# Fitting a helical minibinder to a C2H2 zinc finger protein

The site on this C2H2-type zinc finger protein from Strongyloidea mixes aromatic rings and prolines with exposed backbone and positively charged arginines. A binder must cover the nonpolar surfaces while compensating the polar groups for any water it displaces. Our starting point is a minibinder of 70 residues in four helices.

Target: MDEQSTSAENHQCQACGRLFSLEGSLILHVDRMHSGARPYPCTWPDCEKSFPSSELLRKHLRNTHQPAKYICARCGAGFDLSEPYKIHLRQHDGIRPYTCSICLRKFTSRAVCRRHRASHNKNP

Starting binder: SSENSKEAYYFFQRLYQAYIGEDNEDKAEKYIKENFTEELLKLLKKFKSRYLDEDQQEDMMNFILKVISQ

Modelled complex:
């Protein structure tokens, strides 16, 4: 007895914020109302496809290139672990929580900051 | 080809996870030594800032070059 088969996925128009339950409806809307804008390019090497929403880009990546646990909605980068994915998202948000105590340069990840800081000791 | 691009992508994924995510230089070094090709390096250079910020790019590329020069 299947009482619910509906996904919580929505296809949001990037230009105006309107939500669509069907990807075809979003595509028609963008084509008619926003001149066919495709602001979500696939980042896979040698792929030149672009999409009107991050959800459509994710579907393309999953179906065409690779299964990944975490797929960045902004650029399509795929990750198998959550920590690398969270670090990557900081790049998009401009968040750099780790500061080198020697030169005060800021970094998105502890590992990169640690290795950067160590380079000051090698060649001060 | 798209098969070389898939291989480059998977190599990058595992290297990123080991080197940046886990901070495990020994695992990252072993993975590079077992899988590195010059074609892969060319493809990694084409991986734009879409995946890595400038600090991560410098950090990772310096490590790769160090490992392959040994």
């Amino acid at each position: 007895m299947d009482e619910q088969s509906t996904s919580a996925e929505n296809h949001q128009c990037q230009a105006c914020g309107r939500l669509f339950s069907l990807e075809g409806s979003l595509i028609l809307h963008v084509d008619r109302m926003h001149s066919g804008a495709r602001p979500y390019p696939c980042t896979w090497p040698d792929c030149e496809k672009s999409f009107p929403s991050s959800e459509l880009l994710r579907k393309h990546l999953r179906n065409t290139h690779q299964p990944a646990k975490y797929i960045c909605a902004r650029c399509g980068a795929g990750f198998d672990l959550s920590e690398p994915y969270k670090i990557h998202l900081r790049q998009h948000d401009g968040i750099r929580p780790y500061t080198c105590s020697i030169c005060l340069r800021k970094f998105t990840s502890r590992a990169v900051c640690r290795r950067h800081r160590a380079s000051h000791n090698k060649n001060p | 080809s798209s098969e070389n691009s898939k291989e480059a992508y998977y190599f990058f994924q595992r290297l990123y996870q080991a080197y940046i995510g886990e901070d495990n230089e020994d695992k990252a070094e072993k993975y590079i030594k077992e899988n590195f090709t010059e074609e892969l390096l060319k493809l990694l250079k084409k991986f734009k800032s879409r995946y890595l910020d400038e600090d991560q790019q410098e950090d990772m590329m310096n490590f790769i070059l160090k490992v392959i020069s040994q």

Initially, binder helix 1 runs past target W44, F79 and P84, helix 3 meets target T43 and P45, and several acidic side chains face the target's arginines. All structures here are computed, and each reported effect reflects a model's assessment of the interface rather than a measurement.

## 1. Positions 20 and 48

With I to F at position 20 and K to A at position 48, predicted affinity falls. Beforehand, binder I20 in helix 1 rests against target V112, while K48 in helix 3 has no stable partner. The variant cannot be placed reliably on the target, so its contacts cannot tell us which mutation is responsible.

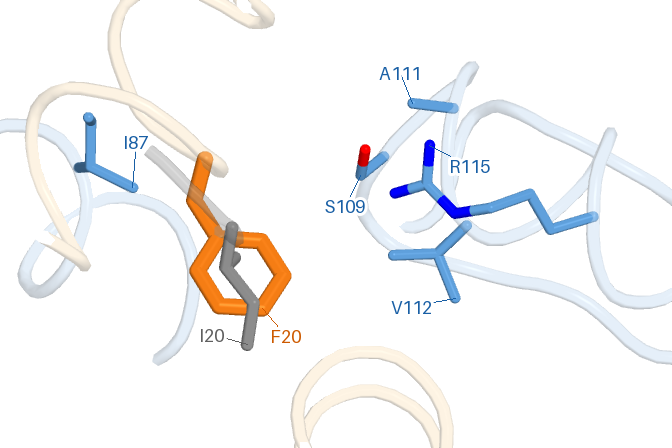
I to F at position 20 near target A111, V112 and R115, with the old side chain gray, the new one orange and target residues blue. These views use one predicted model apiece and draw its polar contacts as dashes; the text counts only contacts that most of the models share.

## 2. Positions 13 and 16

Following Q to W at position 13 and Y to F at position 16, the binder is expected to bind less tightly. Both helix 1 positions keep their partners: W13 still hydrogen-bonds to the target G78 backbone, and F16 covers target F79 and P84. Binder Y9 loses its packing against target G78, perhaps crowded by the indole, but the two mutations are not separated.

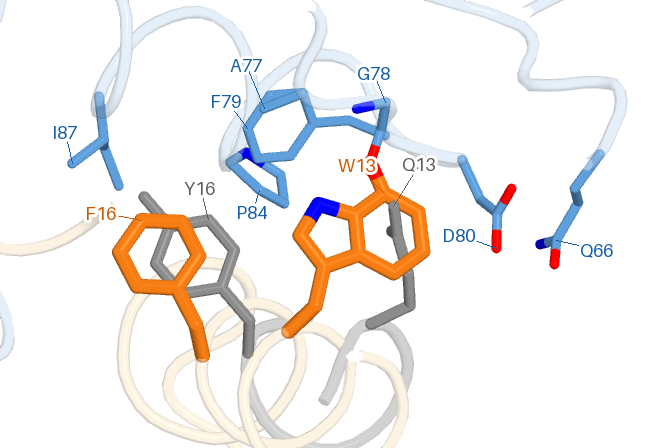
Q to W at position 13 and Y to F at position 16, beside target G78, F79 and P84.

## 3. Positions 10 and 20

As long as Y to N at position 10 and I to F at position 20 are included, the binder is predicted to track the running best closely. Binder Y10 only grazes target H65, Q66 and P67, and N10 finds no lasting contact. F20 takes over the packing on target V112. Binder Q56 loses its hydrogen bond to target T108, while E25 gains a salt bridge to target R115. The starting design stays.

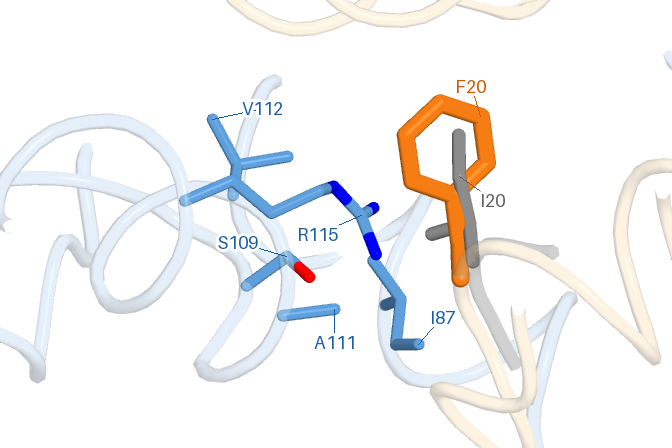
I to F at position 20, with target S109, V112 and R115.

## 4. Positions 5 and 23

With S to Y at position 5 and D to Y at position 23, computed affinity drops. Binder S5 originally hydrogen-bonds to target D46, and the loop residue D23 forms salt bridges with target R114 and R115. No dependable binding mode emerges for the variant. Lost charge pairing or added bulk could each explain this.

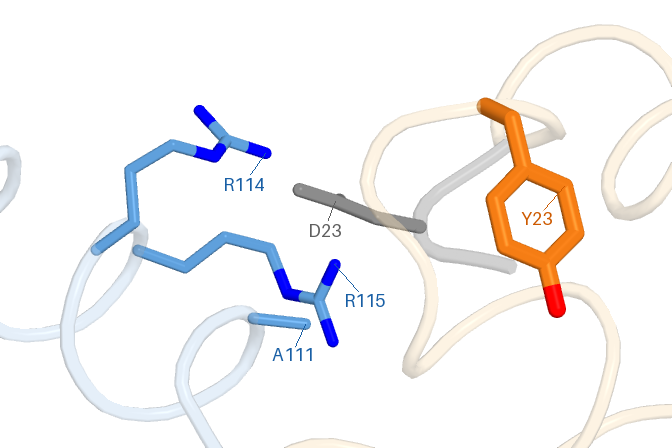
D to Y at position 23, overlaid on the earlier pose beside target A111, R114 and R115.

## 5. Position 22

Following E to Y at position 22, modelled binding is weaker. Binder E22, at the end of helix 1, has no regular partner, and tyrosine merely brushes target A111 and R115. The binder shifts, however, separating its Y9 from target G78 and its Y16 from target P84. The cost therefore seems indirect.

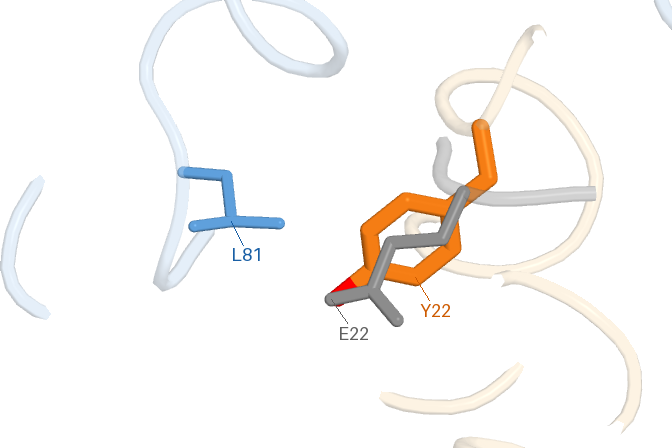
E to Y at position 22, with target L81.

## 6. Position 55

Carrying D to R at position 55, the binder is expected to underperform the running best. Binder D55 in helix 4 forms salt bridges with target R96 and R105. Arginine removes both and sets a positive charge beside target R105, and the binder changes position. Attraction has probably become repulsion.

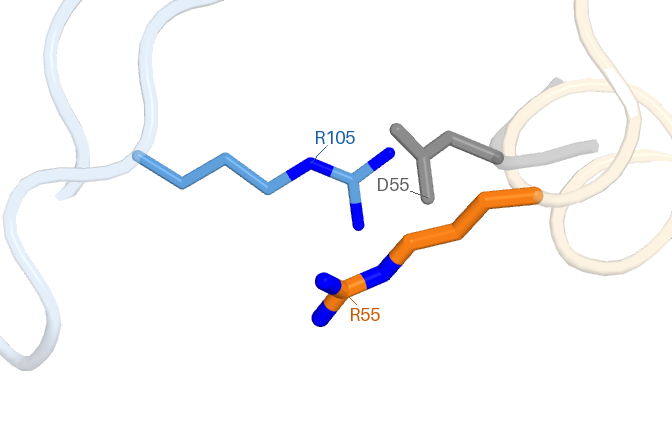
D to R at position 55 beside target R105, with the old binder overlaid on the new pose.

## 7. Position 21

With G to V at position 21, predicted affinity rises. Lacking a side chain, binder G21 in helix 1 scarcely reaches target E83. Valine packs against both E83 and P84 of the target, apparently filling spare room without disturbing other contacts. This variant becomes the running best.

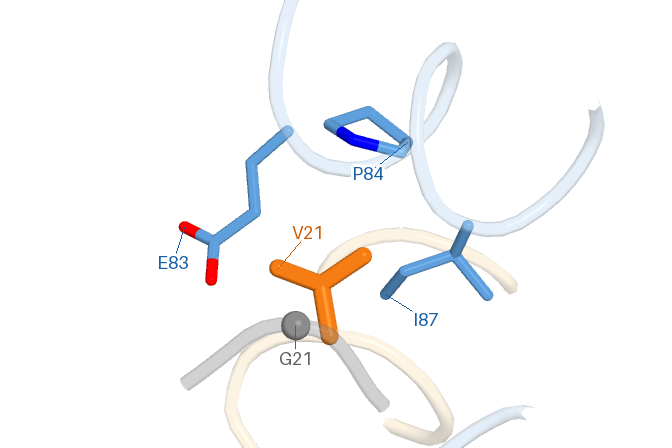
G to V at position 21, with target E83, P84 and I87.

## 8. Positions 25 and 56

Following E to W at position 25 and Q to L at position 56, the binder is predicted to bind far less tightly. Binder E25 in helix 2 makes only glancing contact with target R115, while Q56 in helix 4 hydrogen-bonds to target T108. Both polar side chains become hydrophobic, but the variant has no reliable placement, and neither mutation can be singled out.

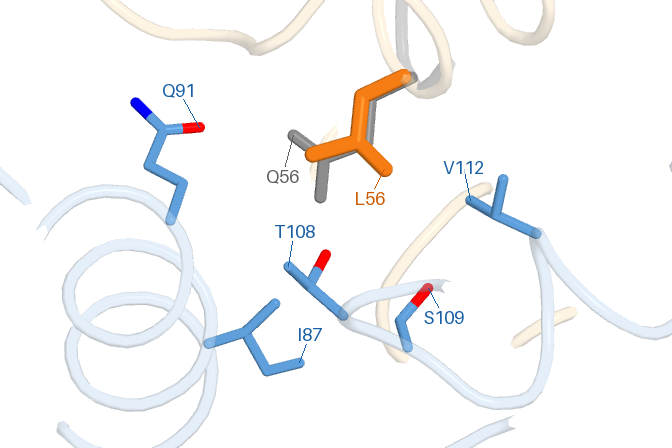
Q to L at position 56, overlaid on the earlier pose near target Q91, T108 and V112.

## 9. Positions 6 and 16

As long as K to P at position 6 and Y to V at position 16 are included, the binder is expected to trail the running best. Binder P6 packs against target W44, which lysine only skims. V16 keeps target P84 but loses target F79. Valine may be too short to span the pair, or proline may distort helix 1.

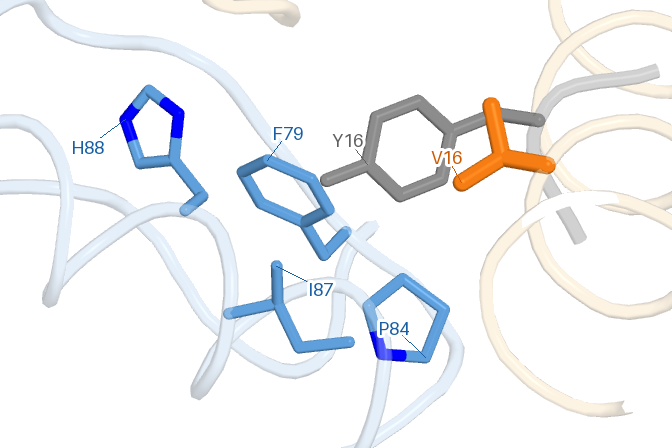
Y to V at position 16, with target F79, P84, I87 and H88.

## 10. Position 16

With Y to M at position 16, computed affinity stays about where it was. Methionine touches target F79 and P84 just as tyrosine does, suggesting that a flexible nonpolar chain can stand in for the ring. Binder Y9 trades its hydrogen bond to the target G78 backbone for packing on target D80. The running best is unchanged.

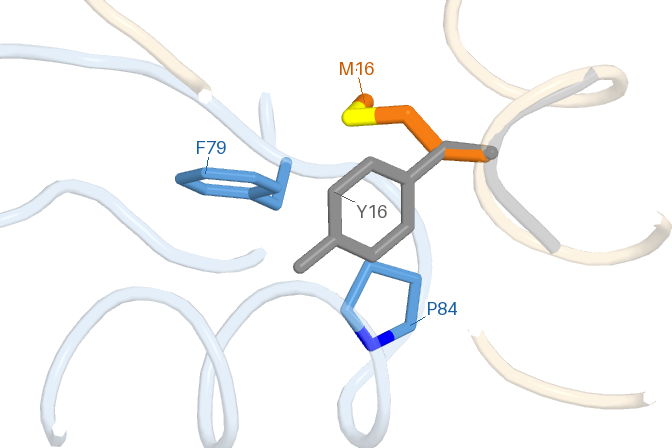
Y to M at position 16 beside target F79 and P84, with the old binder overlaid on the new pose.

## 11. Position 56

Following Q to Y at position 56, predicted binding is far weaker. The glutamine that hydrogen-bonds to target T108 is gone, and the model finds no convincing complex. Variant 3 loses the same bond at no net cost, so poor accommodation of the ring is a likelier cause than the missing bond alone.

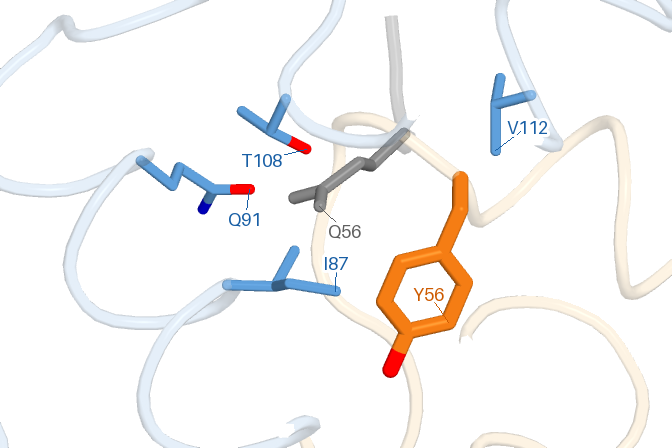
Q to Y at position 56, with target I87, Q91, T108 and V112.

## 12. Positions 10 and 20

Carrying Y to N at position 10 and I to F at position 20, the binder is predicted to outbind the running best. Binder N10 hydrogen-bonds to target Q66, where Y10 has no steady contact. F20 packs against target V112, which I20 hardly reaches in this background. The same pair is neutral in variant 3, so V21 presumably alters how helix 1 sits. Both mutations are carried forward.

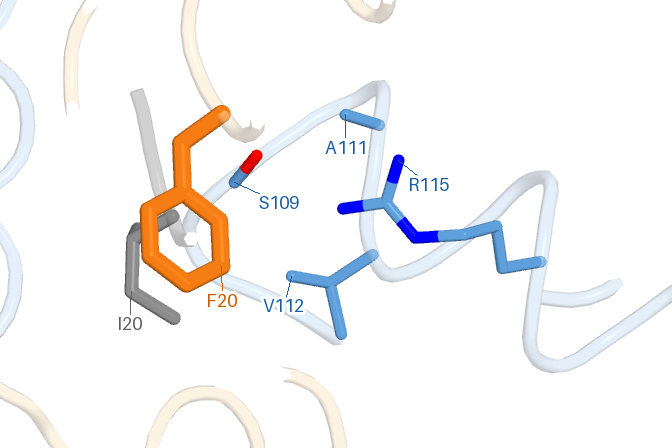
I to F at position 20, with target S109, A111, V112 and R115.

## 13. Positions 16 and 50

With Y to M at position 16 and R to P at position 50, modelled affinity falls. Binder position 16 exchanges target P84 and I87 for F79. Position 50 gives up a hydrogen bond to the target C42 backbone and packing on target T43, meeting target C75 and H88 instead. Binder S5 and K6 also leave target W44. Since methionine alone is neutral in variant 10, proline in helix 3 is the likelier cause.

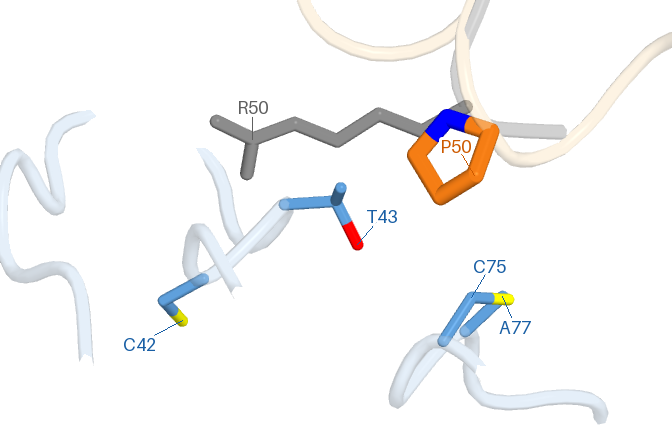
R to P at position 50, with target C42, T43, C75 and A77.

## 14. Positions 17 and 55

Following Q to V at position 17 and D to F at position 55, the binder is expected to hold the target less tightly. Binder V17 preserves the contact with target L81. F55 lies against target R105 and F107 but cannot form aspartate's salt bridges to target R96 and R105. Together with variant 6, this points to the lost charge, though valine may contribute.

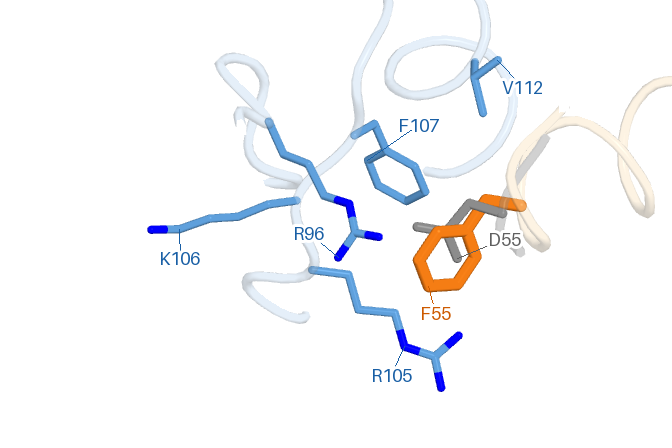
D to F at position 55, with target R96, R105 and F107.

## 15. Position 52

As long as L to F at position 52 is included, the binder is predicted to fall short of the running best. This loop position is marginal either way: leucine grazes target Q91, and phenylalanine target F79 and P84. Yet the binder moves, and its S5, K6 and Y9 all lose target W44, which plausibly accounts for the decline.

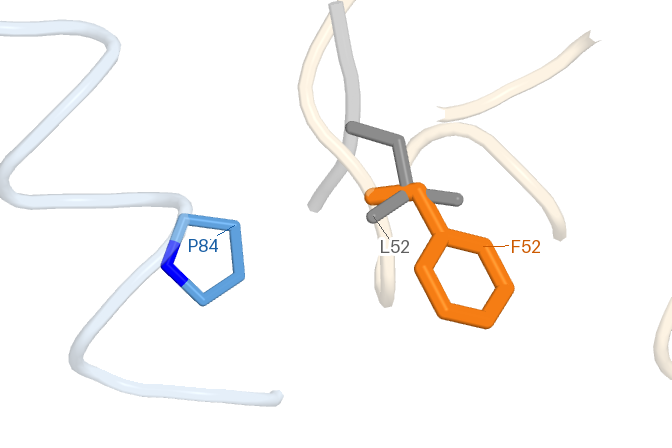
L to F at position 52 near target P84, with the old binder overlaid on the new pose.

## 16. Position 13

With Q to L at position 13, predicted affinity falls steeply. Binder Q13 hydrogen-bonds to the target backbone at G78 and D80. Leucine rests against target F79, but its side chain can neither donate nor accept a hydrogen bond. Binder Y9 also switches from target D80 to G78. This stretch of backbone appears to need a polar partner.

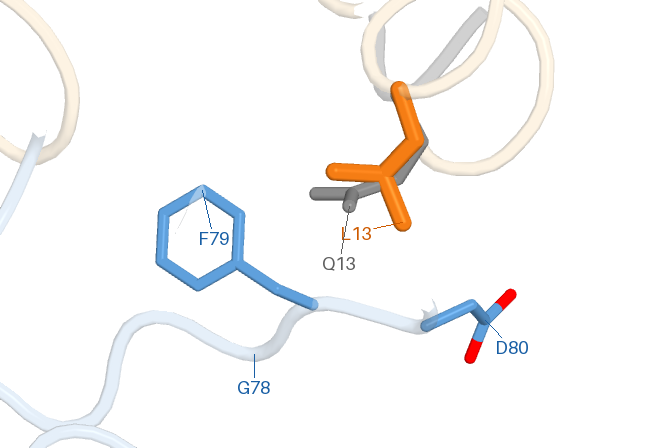
Q to L at position 13, with target G78, F79 and D80.

## 17. Positions 47 and 50

Following F to L at position 47 and R to H at position 50, the binder is expected to bind about as tightly as the running best. In helix 3, L47 retains target P45 and H50 retains target T43. Hydrogen bonds from binder R50 to the target C42 backbone and from N10 to target Q66 disappear, so neither seems essential. The variant is set aside.

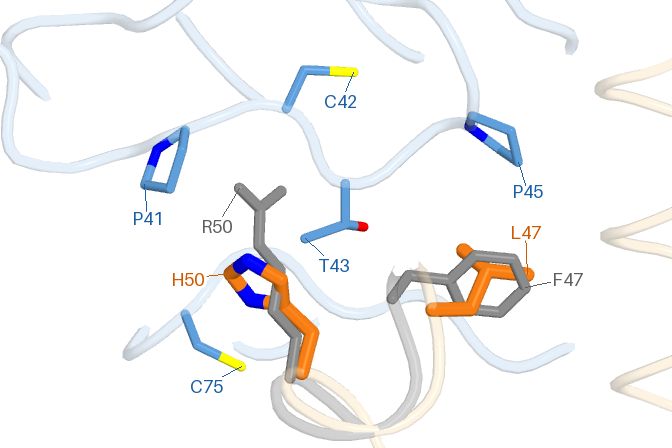
F to L at position 47 and R to H at position 50, with target C42, T43 and P45.

## 18. Positions 16 and 48

Carrying Y to M at position 16 and K to A at position 48, the binder is predicted to outbind the running best. Binder M16 covers target F79 and P84, where tyrosine covers P84 and I87, and binder R50 moves its hydrogen bond from the backbone of target C42 to that of W44. Position 48 has no stable contact before or after. These contacts do not clearly explain the gain or apportion it. Both mutations are kept.

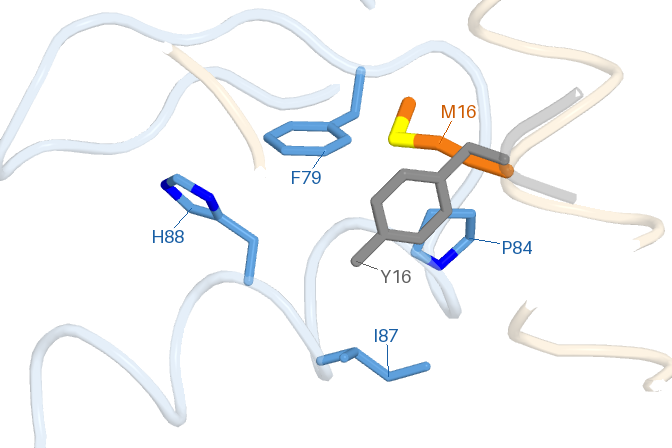
Y to M at position 16, with target F79, P84, I87 and H88.

## What this target wants from a binder

Variant 18 is the overall best, with a confidently modelled interface and predicted binding far better than at the start. It carries N10, M16, F20, V21 and A48.

Final binder: SSENSKEAYNFFQRLMQAYFVEDNEDKAEKYIKENFTEELLKLLKKFASRYLDEDQQEDMMNFILKVISQ

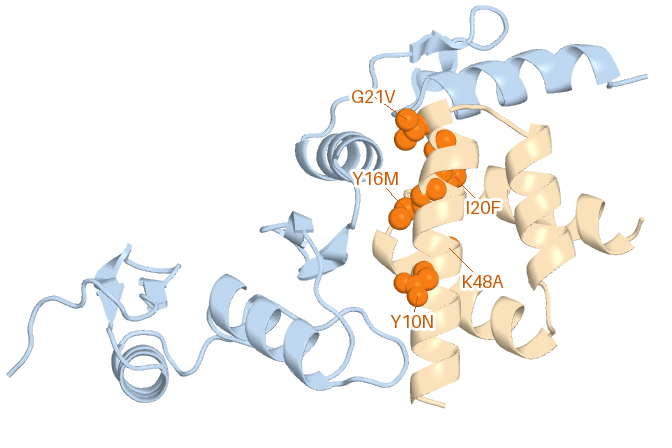
The final complex, with the target pale blue, the binder pale orange and side chains that differ from the start as orange spheres.

Along helix 1, the predictions favor a polar anchor beside nonpolar packing. Binder Q13 supplies an amide to the target backbone at G78 and D80. Position 16 suits a side chain long enough to span target F79 and P84, and valine at 21, the only gain traced to a single mutation, meets target E83 and P84. Binder N10 and F20 help as a pair once V21 is present, while S5, K6 and Y9 cover target W44.

Opposite the arginines, the predictions favor acids, most clearly binder D55 against target R96 and R105. Binder D23, E25 and D59 pair with the target's R114 and R115 patch, although none is tested alone. Position 56 is best left as glutamine, whereas 47 and 50 tolerate replacements that preserve their packing.

The changes to avoid, by these predictions, are loss of the amide at 13 or the negative charge at 55, and aromatic rings at 22, 52 or 56. Prolines in the helices are also suspect, though each is tested only alongside another mutation.